Nanobody side chains at the surface of an Mth938-like protein

A glutamate sat on a strand in the middle of the site, a negative charge with a phenylalanine and a methionine for neighbors. It belonged to our target, an Mth938-like domain-containing protein from Alphaproteobacteria, and facing it was a nanobody. Every structure and binding effect here was computed, and none was measured.

The target sequence: MRALAWRDAPAVDALTVAHLGDLFDLEIQPEFLLVGTGAGLRQPPRAFVRELEGRGIGVEAMDSRAAARAWGVLRAEDRWIVAALMPLV

The starting nanobody: EVQLVESGGGLVQPGGSLRLSCAASGFDIRYYTMSWVRQAPGKGLEWIGRIERRGTTHYNPSLESLVTISRDNSKNTLYLQMNSLRAEDTATYYCARAVVAAPPGSTDAAYWGQGTTVTVSS

Predicted complex (target, then binder):
Amino acid sequence: MRALAWRDAPAVDALTVAHLGDLFDLEIQPEFLLVGTGAGLRQPPRAFVRELEGRGIGVEAMDSRAAARAWGVLRAEDRWIVAALMPLV
Amino acid sequence: EVQLVESGGGLVQPGGSLRLSCAASGFDIRYYTMSWVRQAPGKGLEWIGRIERRGTTHYNPSLESLVTISRDNSKNTLYLQMNSLRAEDTATYYCARAVVAAPPGSTDAAYWGQGTTVTVSS
């Protein structure tokens, strides 16, 4: 499992696939992208989600604390996923 | 916006079959875990089953012989086939997009439809 922890995260409503850098430069496509949106849940833009779905990748958004908990559960299930986490502040 | 709309409910005779549909919008159903949950009058939620993003299905063991979950990705639609219906299958049936980290059997969901009512009666 692979994760990007943003230091200077974009605003959620301005999120684009370019902000993920080389997170998906992988030999095996992950099942989905887990997005931690900071202290509270905010929905990523539809264009961001649609672009990733066009690559076969679903997008699961939640606040960053929930994302960290989900990461732990998914890791224990041997799930192949990637994550991009915004800071809590 | 994520929306889930169930249809296909109605009155059906005991022993009959019924196929429920759930039209999804705002996301591509292929890449998410989807579930069916029901609620009989005056009762709590009962998990029916789910279909995972890779197509693997899991069912409530008590219902496994009676139900089949499928999807048609070209229509962005989830289905629940129910057979050998009995009076105790009378319930409101909900389509849901499951919480990604929830175990099989959980009724936790990130998004819910409004439900479709099935009544099994002669």

Numbering ran sequentially along each chain, without an antibody scheme. That glutamate, Glu60, began in salt bridges with the binder's Arg53 in CDR2 and Arg97 in CDR3. The binder's CDR1 gathered around target Glu53, while CDR3 reached toward a helix carrying target Ala70, Val73 and Leu74. A script made each trial's swaps on the best design so far, which I'll call the baseline.

Trial 1 changed valine 100 to leucine and alanine 101 to tyrosine in the binder's CDR3. The valine had rested against target Phe32 and Glu60, the alanine against Ala70 and Val73. By the score the pair was level with the baseline, and it was dropped. Leu100 added target Leu74 and a backbone hydrogen bond to Arg79, and Tyr101 met Met62, Ala70 and Leu74. However, binder Arg97 and Tyr32 both lost their hold on Glu60, so gains and losses may have cancelled.

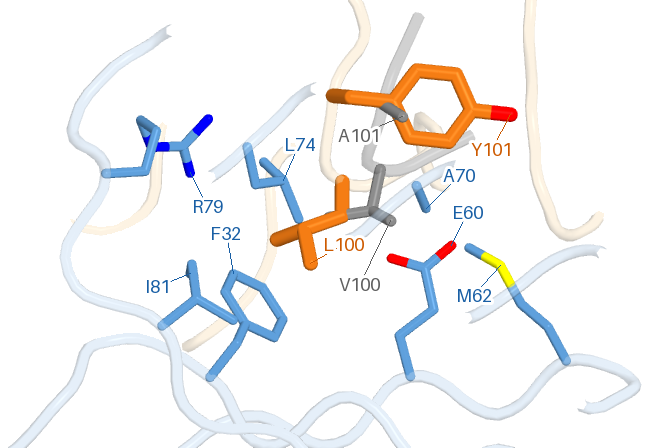
Valine 100 to leucine and alanine 101 to tyrosine, with old side chains gray, new ones orange, and target residues including Phe32, Glu60, Met62 and Leu74 blue. Here and below, any dashes link polar atoms that lie close in one sampled model; the text goes by what most predictions agree on, which may be fewer bonds.

Trial 2 swapped binder alanine 98 to valine, at a CDR3 position with no lasting target contact. The result was about even, and the baseline stayed. Valine made no lasting contact either, which probably left its extra carbons little to contribute.

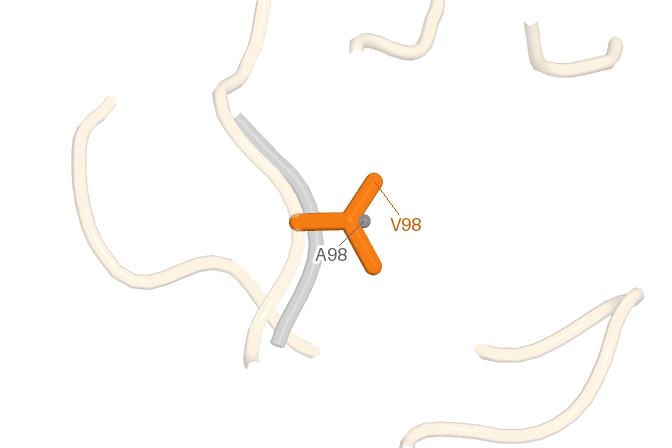
Alanine 98 to valine, with no target residue near enough to draw.

Trial 3 took binder alanine 101 to tyrosine alone, where the alanine had touched target Ala70 and Val73. The score hardly distinguished it from the baseline, and it was not kept. The ring held both contacts and added Leu74, but a little more coverage of this helix was apparently not enough.

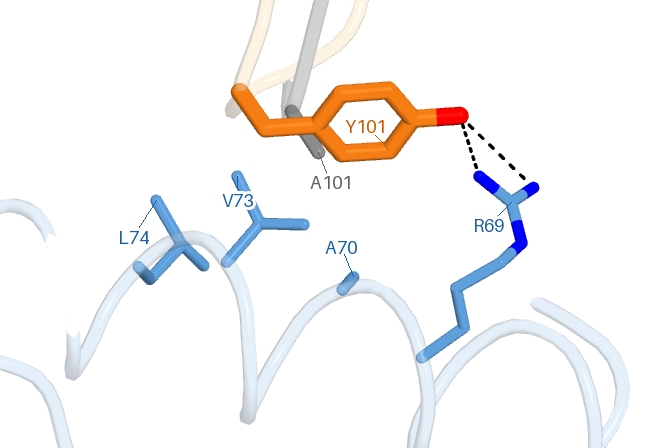
Alanine 101 to tyrosine beside target Arg69, Ala70, Val73 and Leu74.

Trial 4 combined alanine 98 to valine with valine 99 to arginine in CDR3, where neither old residue had steadily engaged the target. This design was superior by the score, and both swaps entered the baseline. The new residues only grazed target Glu60, but their surroundings shifted. Binder Val100 gained a backbone hydrogen bond to Glu60 and contact with Leu74, binder Tyr32 exchanged Glu60 for target Phe32, and Arg97 lost its salt bridge. The loop may have settled better along the strand, with the added positive charge suiting the nearby acid. Arginine was never tried alone, so the credit belonged to the pair.

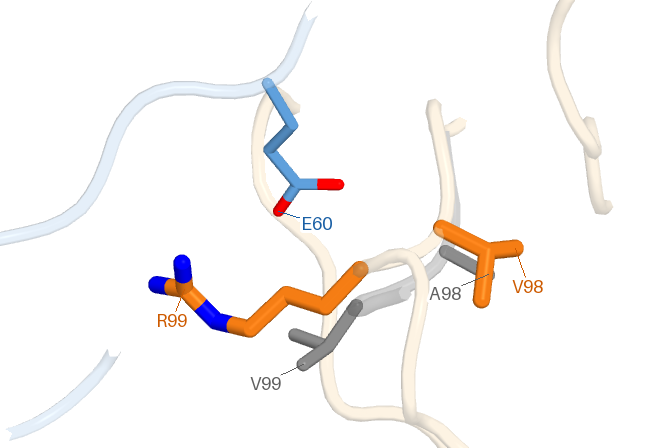
Alanine 98 to valine and valine 99 to arginine near target Glu60.

Trial 5 changed phenylalanine 27 to asparagine in CDR1 and arginine 53 to threonine in CDR2. The phenylalanine had brushed target Glu53, while the arginine had lain against target Glu31 and hydrogen-bonded to the backbones of Glu31 and Gly56. The variant proved inferior by the score and was discarded. Asn27 still brushed Glu53 and Thr53 bonded to Glu31, but the Gly56 bond vanished, as did a backbone bond from binder Val100 to target Arg79. Threonine plausibly lacked arginine's reach, though either swap could have contributed.

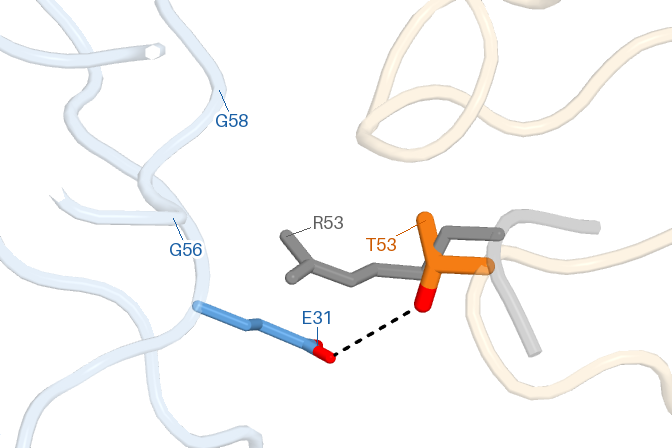
Arginine 53 to threonine with target Glu31, Gly56 and Gly58.

In trial 6, the binder's swaps were phenylalanine 27 to glutamine and arginine 97 to alanine. Both old residues had made only glancing contacts, the first with target Glu53 and the second with Val59 and Glu60. By the score, this was far inferior. The nanobody could not be placed reliably on the target. Such light contacts did not explain the loss, though either residue might have supported a loop's shape.

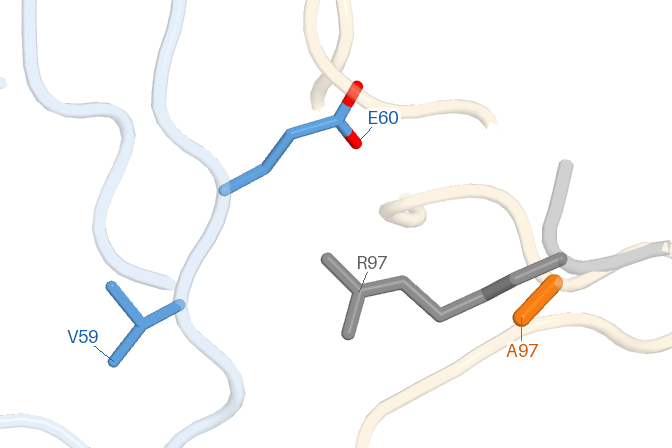
Arginine 97 to alanine, laid onto the earlier design's pose, near target Val59 and Glu60.

Trial 7 turned binder tyrosine 111 to proline at the end of CDR3, where the tyrosine had hydrogen-bonded to target Gln43. It roughly tied with the baseline and was not adopted. Proline had no persistent target contact, suggesting that this hydrogen bond was worth little, as often happens when water can replace a polar partner.

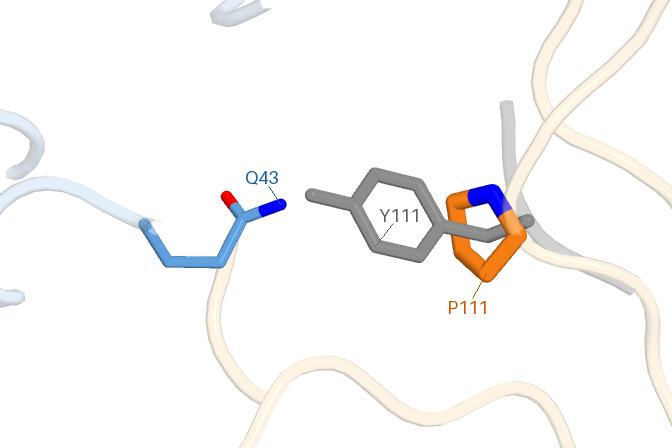
Tyrosine 111 to proline next to target Gln43.

Trial 8 changed binder arginine 97 to proline. The arginine had been in faint contact with target Val59 and Glu60. The swap came out far inferior by the score, and no trustworthy arrangement of the complex emerged. Proline both removed a charge and constrained the backbone at the base of CDR3, and either might have unsettled the loop.

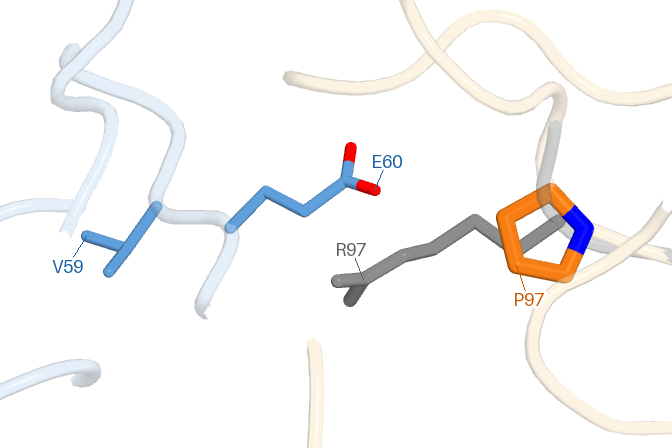
Arginine 97 to proline, overlaid on the earlier design's pose, with target Val59 and Glu60.

Trial 9 returned to binder alanine 101 to tyrosine, now alongside Val98 and Arg99. In this baseline the alanine had touched target Ala70, Val73 and Leu74. The design was far superior by the score and became the baseline. Tyr101 kept Ala70 and Leu74 and reached Met62 in place of Val73, spanning the nonpolar surface between helix and strand.

Why did this differ from trial 3? There the ring had missed Met62, so the altered loop probably presented it better here. It had reached Met62 in trial 1, but in company with Leu100 and lost Glu60 contacts, which may have offset the benefit. The worth of the swap depended on its neighbors.

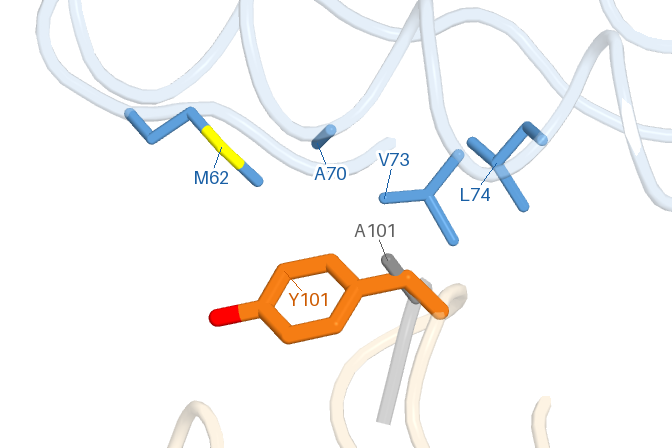
Alanine 101 to tyrosine among target Met62, Ala70, Val73 and Leu74.

Trial 10 paired arginine 97 to isoleucine with valine 100 to aspartate. Binder Arg97 by now hydrogen-bonded to the backbone of target Val59. Binder Val100 leaned on target Phe32 and Glu60 and made backbone hydrogen bonds to Glu60 and Arg79. The pair was far inferior by the score, with no dependable placement. Aspartate would have put a negative charge beside an aromatic ring and another acid, a likely penalty, but losing Arg97 might have sufficed.

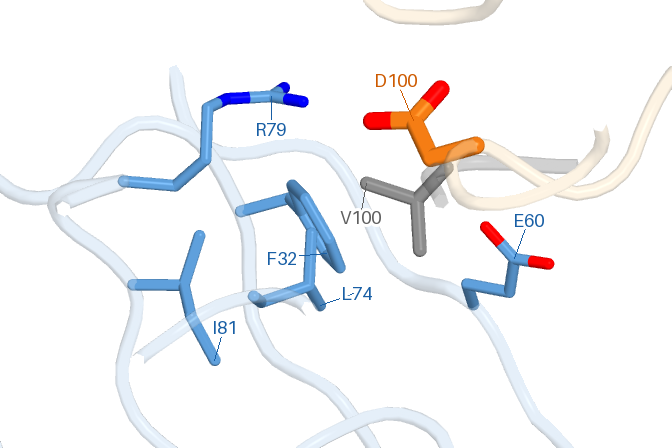
Valine 100 to aspartate with target Phe32, Glu60, Leu74, Arg79 and Ile81.

Trial 11 swapped valine 98 to lysine and arginine 99 to tyrosine in the binder. The valine had skimmed target Glu60, and in this baseline the arginine formed a salt bridge with it. The score marked the variant as far inferior. Lys98 only grazed Glu60, and Tyr99 only grazed Glu60 and Met62. Losing the salt bridge was a likely cause, and a positive charge one position earlier did not restore it, although the two swaps were not separated.

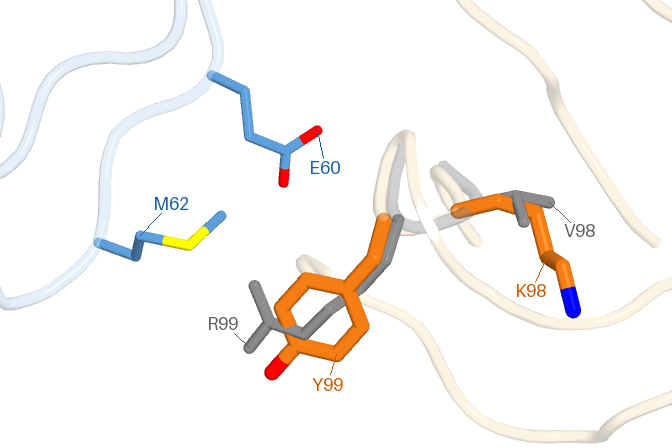
Valine 98 to lysine and arginine 99 to tyrosine near target Glu60 and Met62.

Trial 12 changed the binder's tyrosine 32 to phenylalanine and tyrosine 111 to arginine. Tyr32, in CDR1, had nestled against target Phe32, Glu53, Gly58 and Val59, hydrogen-bonding to Glu53 and the Val59 backbone. Tyr111 had bonded to target Gln43. This design was far inferior by the score, and its position on the target was uncertain. Since position 111 had tolerated proline, suspicion fell on the missing hydroxyl at binder position 32, though harm from the new arginine could not be excluded.

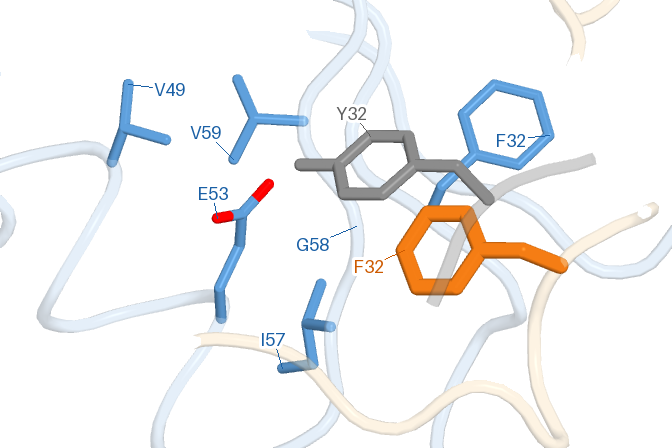
Binder tyrosine 32 to phenylalanine amid target residues including Phe32, Glu53, Gly58 and Val59.

Trial 13 took binder arginine 97 to alanine by itself, replacing the residue bonded to the backbone of target Val59. The outcome was far inferior by the score. Ala97 made no sustained contact with the target. Because alanine lacked proline's backbone constraint, this pointed to the arginine side chain itself. Its reach, its charge or its support of CDR3 probably mattered, even without its original salt bridge.

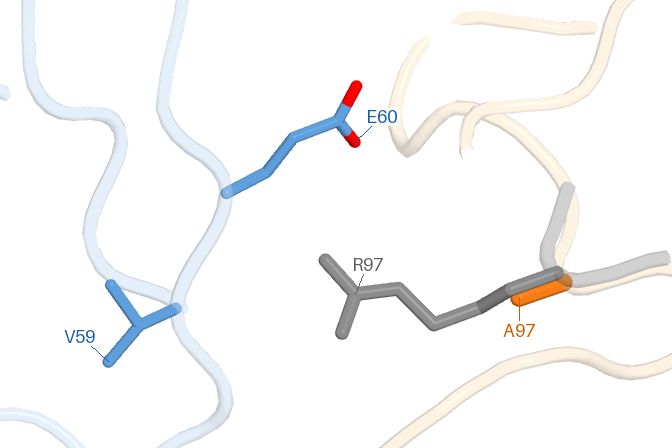
Arginine 97 to alanine beside target Val59 and Glu60.

Trial 14 made two CDR1 swaps, aspartate 28 to glutamate and tyrosine 32 to tryptophan. Asp28 had made a backbone hydrogen bond to target Glu53 despite their like charges, and Tyr32 had linked Glu53 with the Val59 backbone. By the score the result was far inferior, and the modelled complex was too uncertain to read. Tryptophan was bulkier and lacked the hydroxyl, so it may have fitted poorly, while glutamate left an acid near Glu53.

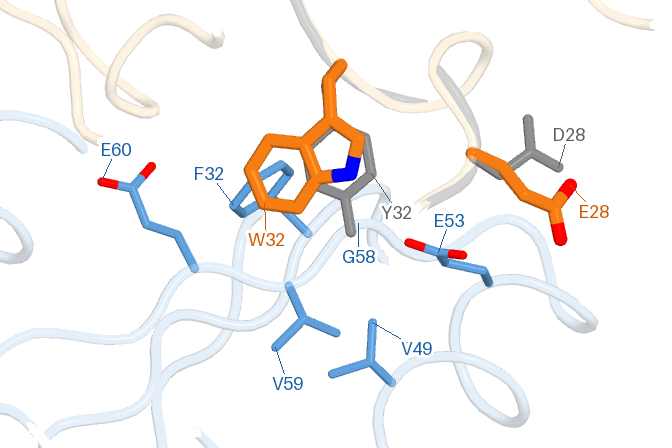
Aspartate 28 to glutamate and tyrosine 32 to tryptophan, laid onto the earlier design's pose, with target residues including Phe32, Glu53 and Val59.

Trial 15 changed binder valine 100 to leucine alone. The valine had sat against target Phe32 and Glu60, with backbone bonds to Glu60 and Arg79. That one added carbon left the design far inferior by the score. Leucine kept those contacts and added target Leu74 and Ile81, yet binder Arg99 lost its salt bridge to Glu60, and binder Tyr32 no longer pressed against Val59. The larger side chain seemingly gained local contact by displacing its neighbors, echoing the trade in trial 1.

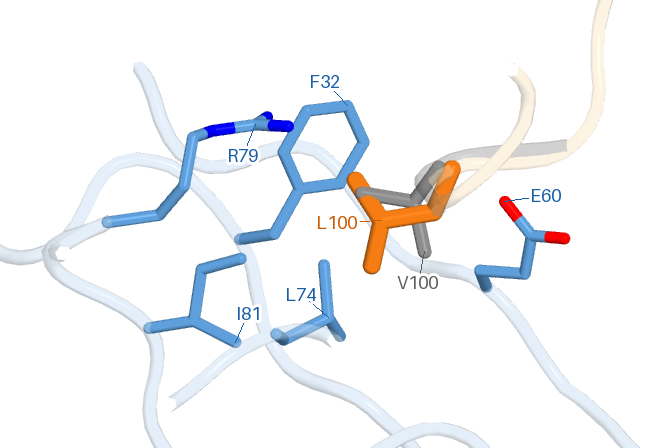
Valine 100 to leucine among target Phe32, Glu60, Leu74, Arg79 and Ile81.

Trial 16 swapped the binder's tyrosine 32 to methionine and arginine 97 to phenylalanine. Both old residues had hydrogen-bonded to the backbone of target Val59, and the tyrosine also to Glu53. The variant was far inferior by the score and yielded no credible binding geometry. Neither nonpolar side chain could donate those hydrogen bonds, which offered a likely reason without dividing the blame.

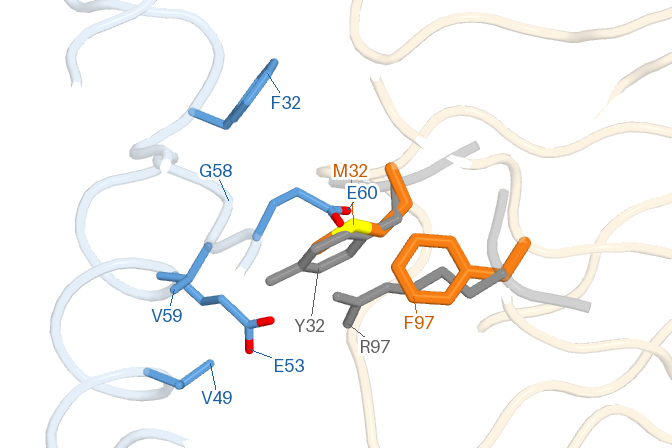
Tyrosine 32 to methionine and arginine 97 to phenylalanine, overlaid on the earlier design's pose, with target residues including Glu53, Val59 and Glu60.

The best design overall was that of trial 9, carrying alanine 98 to valine, valine 99 to arginine and alanine 101 to tyrosine. It was far superior to the start by the score, and its interface was predicted with moderate confidence.

The final sequence: EVQLVESGGGLVQPGGSLRLSCAASGFDIRYYTMSWVRQAPGKGLEWIGRIERRGTTHYNPSLESLVTISRDNSKNTLYLQMNSLRAEDTATYYCARVRVYAPPGSTDAAYWGQGTTVTVSS

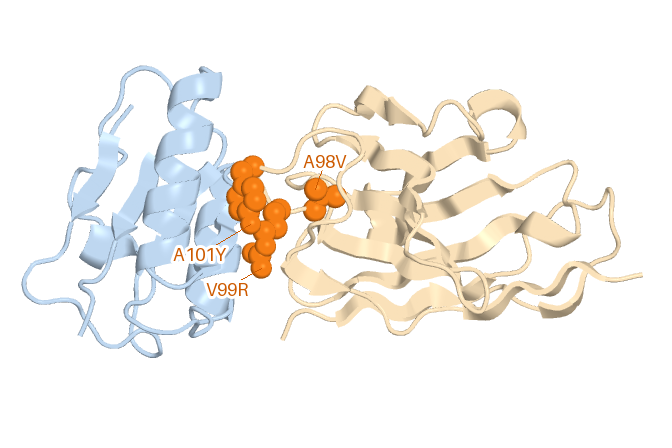
The whole final complex, with the target pale blue, the binder pale orange, and side chains that differ from the start as orange spheres.

So what did this target want from a binder? The predictions favored polar partners along its strand: binder Tyr32 and Arg97 bonding to the Val59 backbone, and binder Arg99, introduced with Val98, pairing with Glu60. They favored a compact valine at binder position 100 against target Phe32 and, with that loop in place, a tyrosine at 101 across target Met62, Ala70 and Leu74. Around these, binder Asp28 and Tyr31 met target Glu53, and the long binder Arg53 reached the backbones of target Glu31 and Gly56, though their separate worth was untested. Binder Tyr111 appeared dispensable.

The predictions argued against replacing Arg97 or enlarging Val100 to leucine. Less directly, through paired swaps, they also disfavored an acid at position 100 and the loss of Tyr32 or Arg99. Extra nonpolar contact improved predicted binding where the polar grip on the strand was preserved.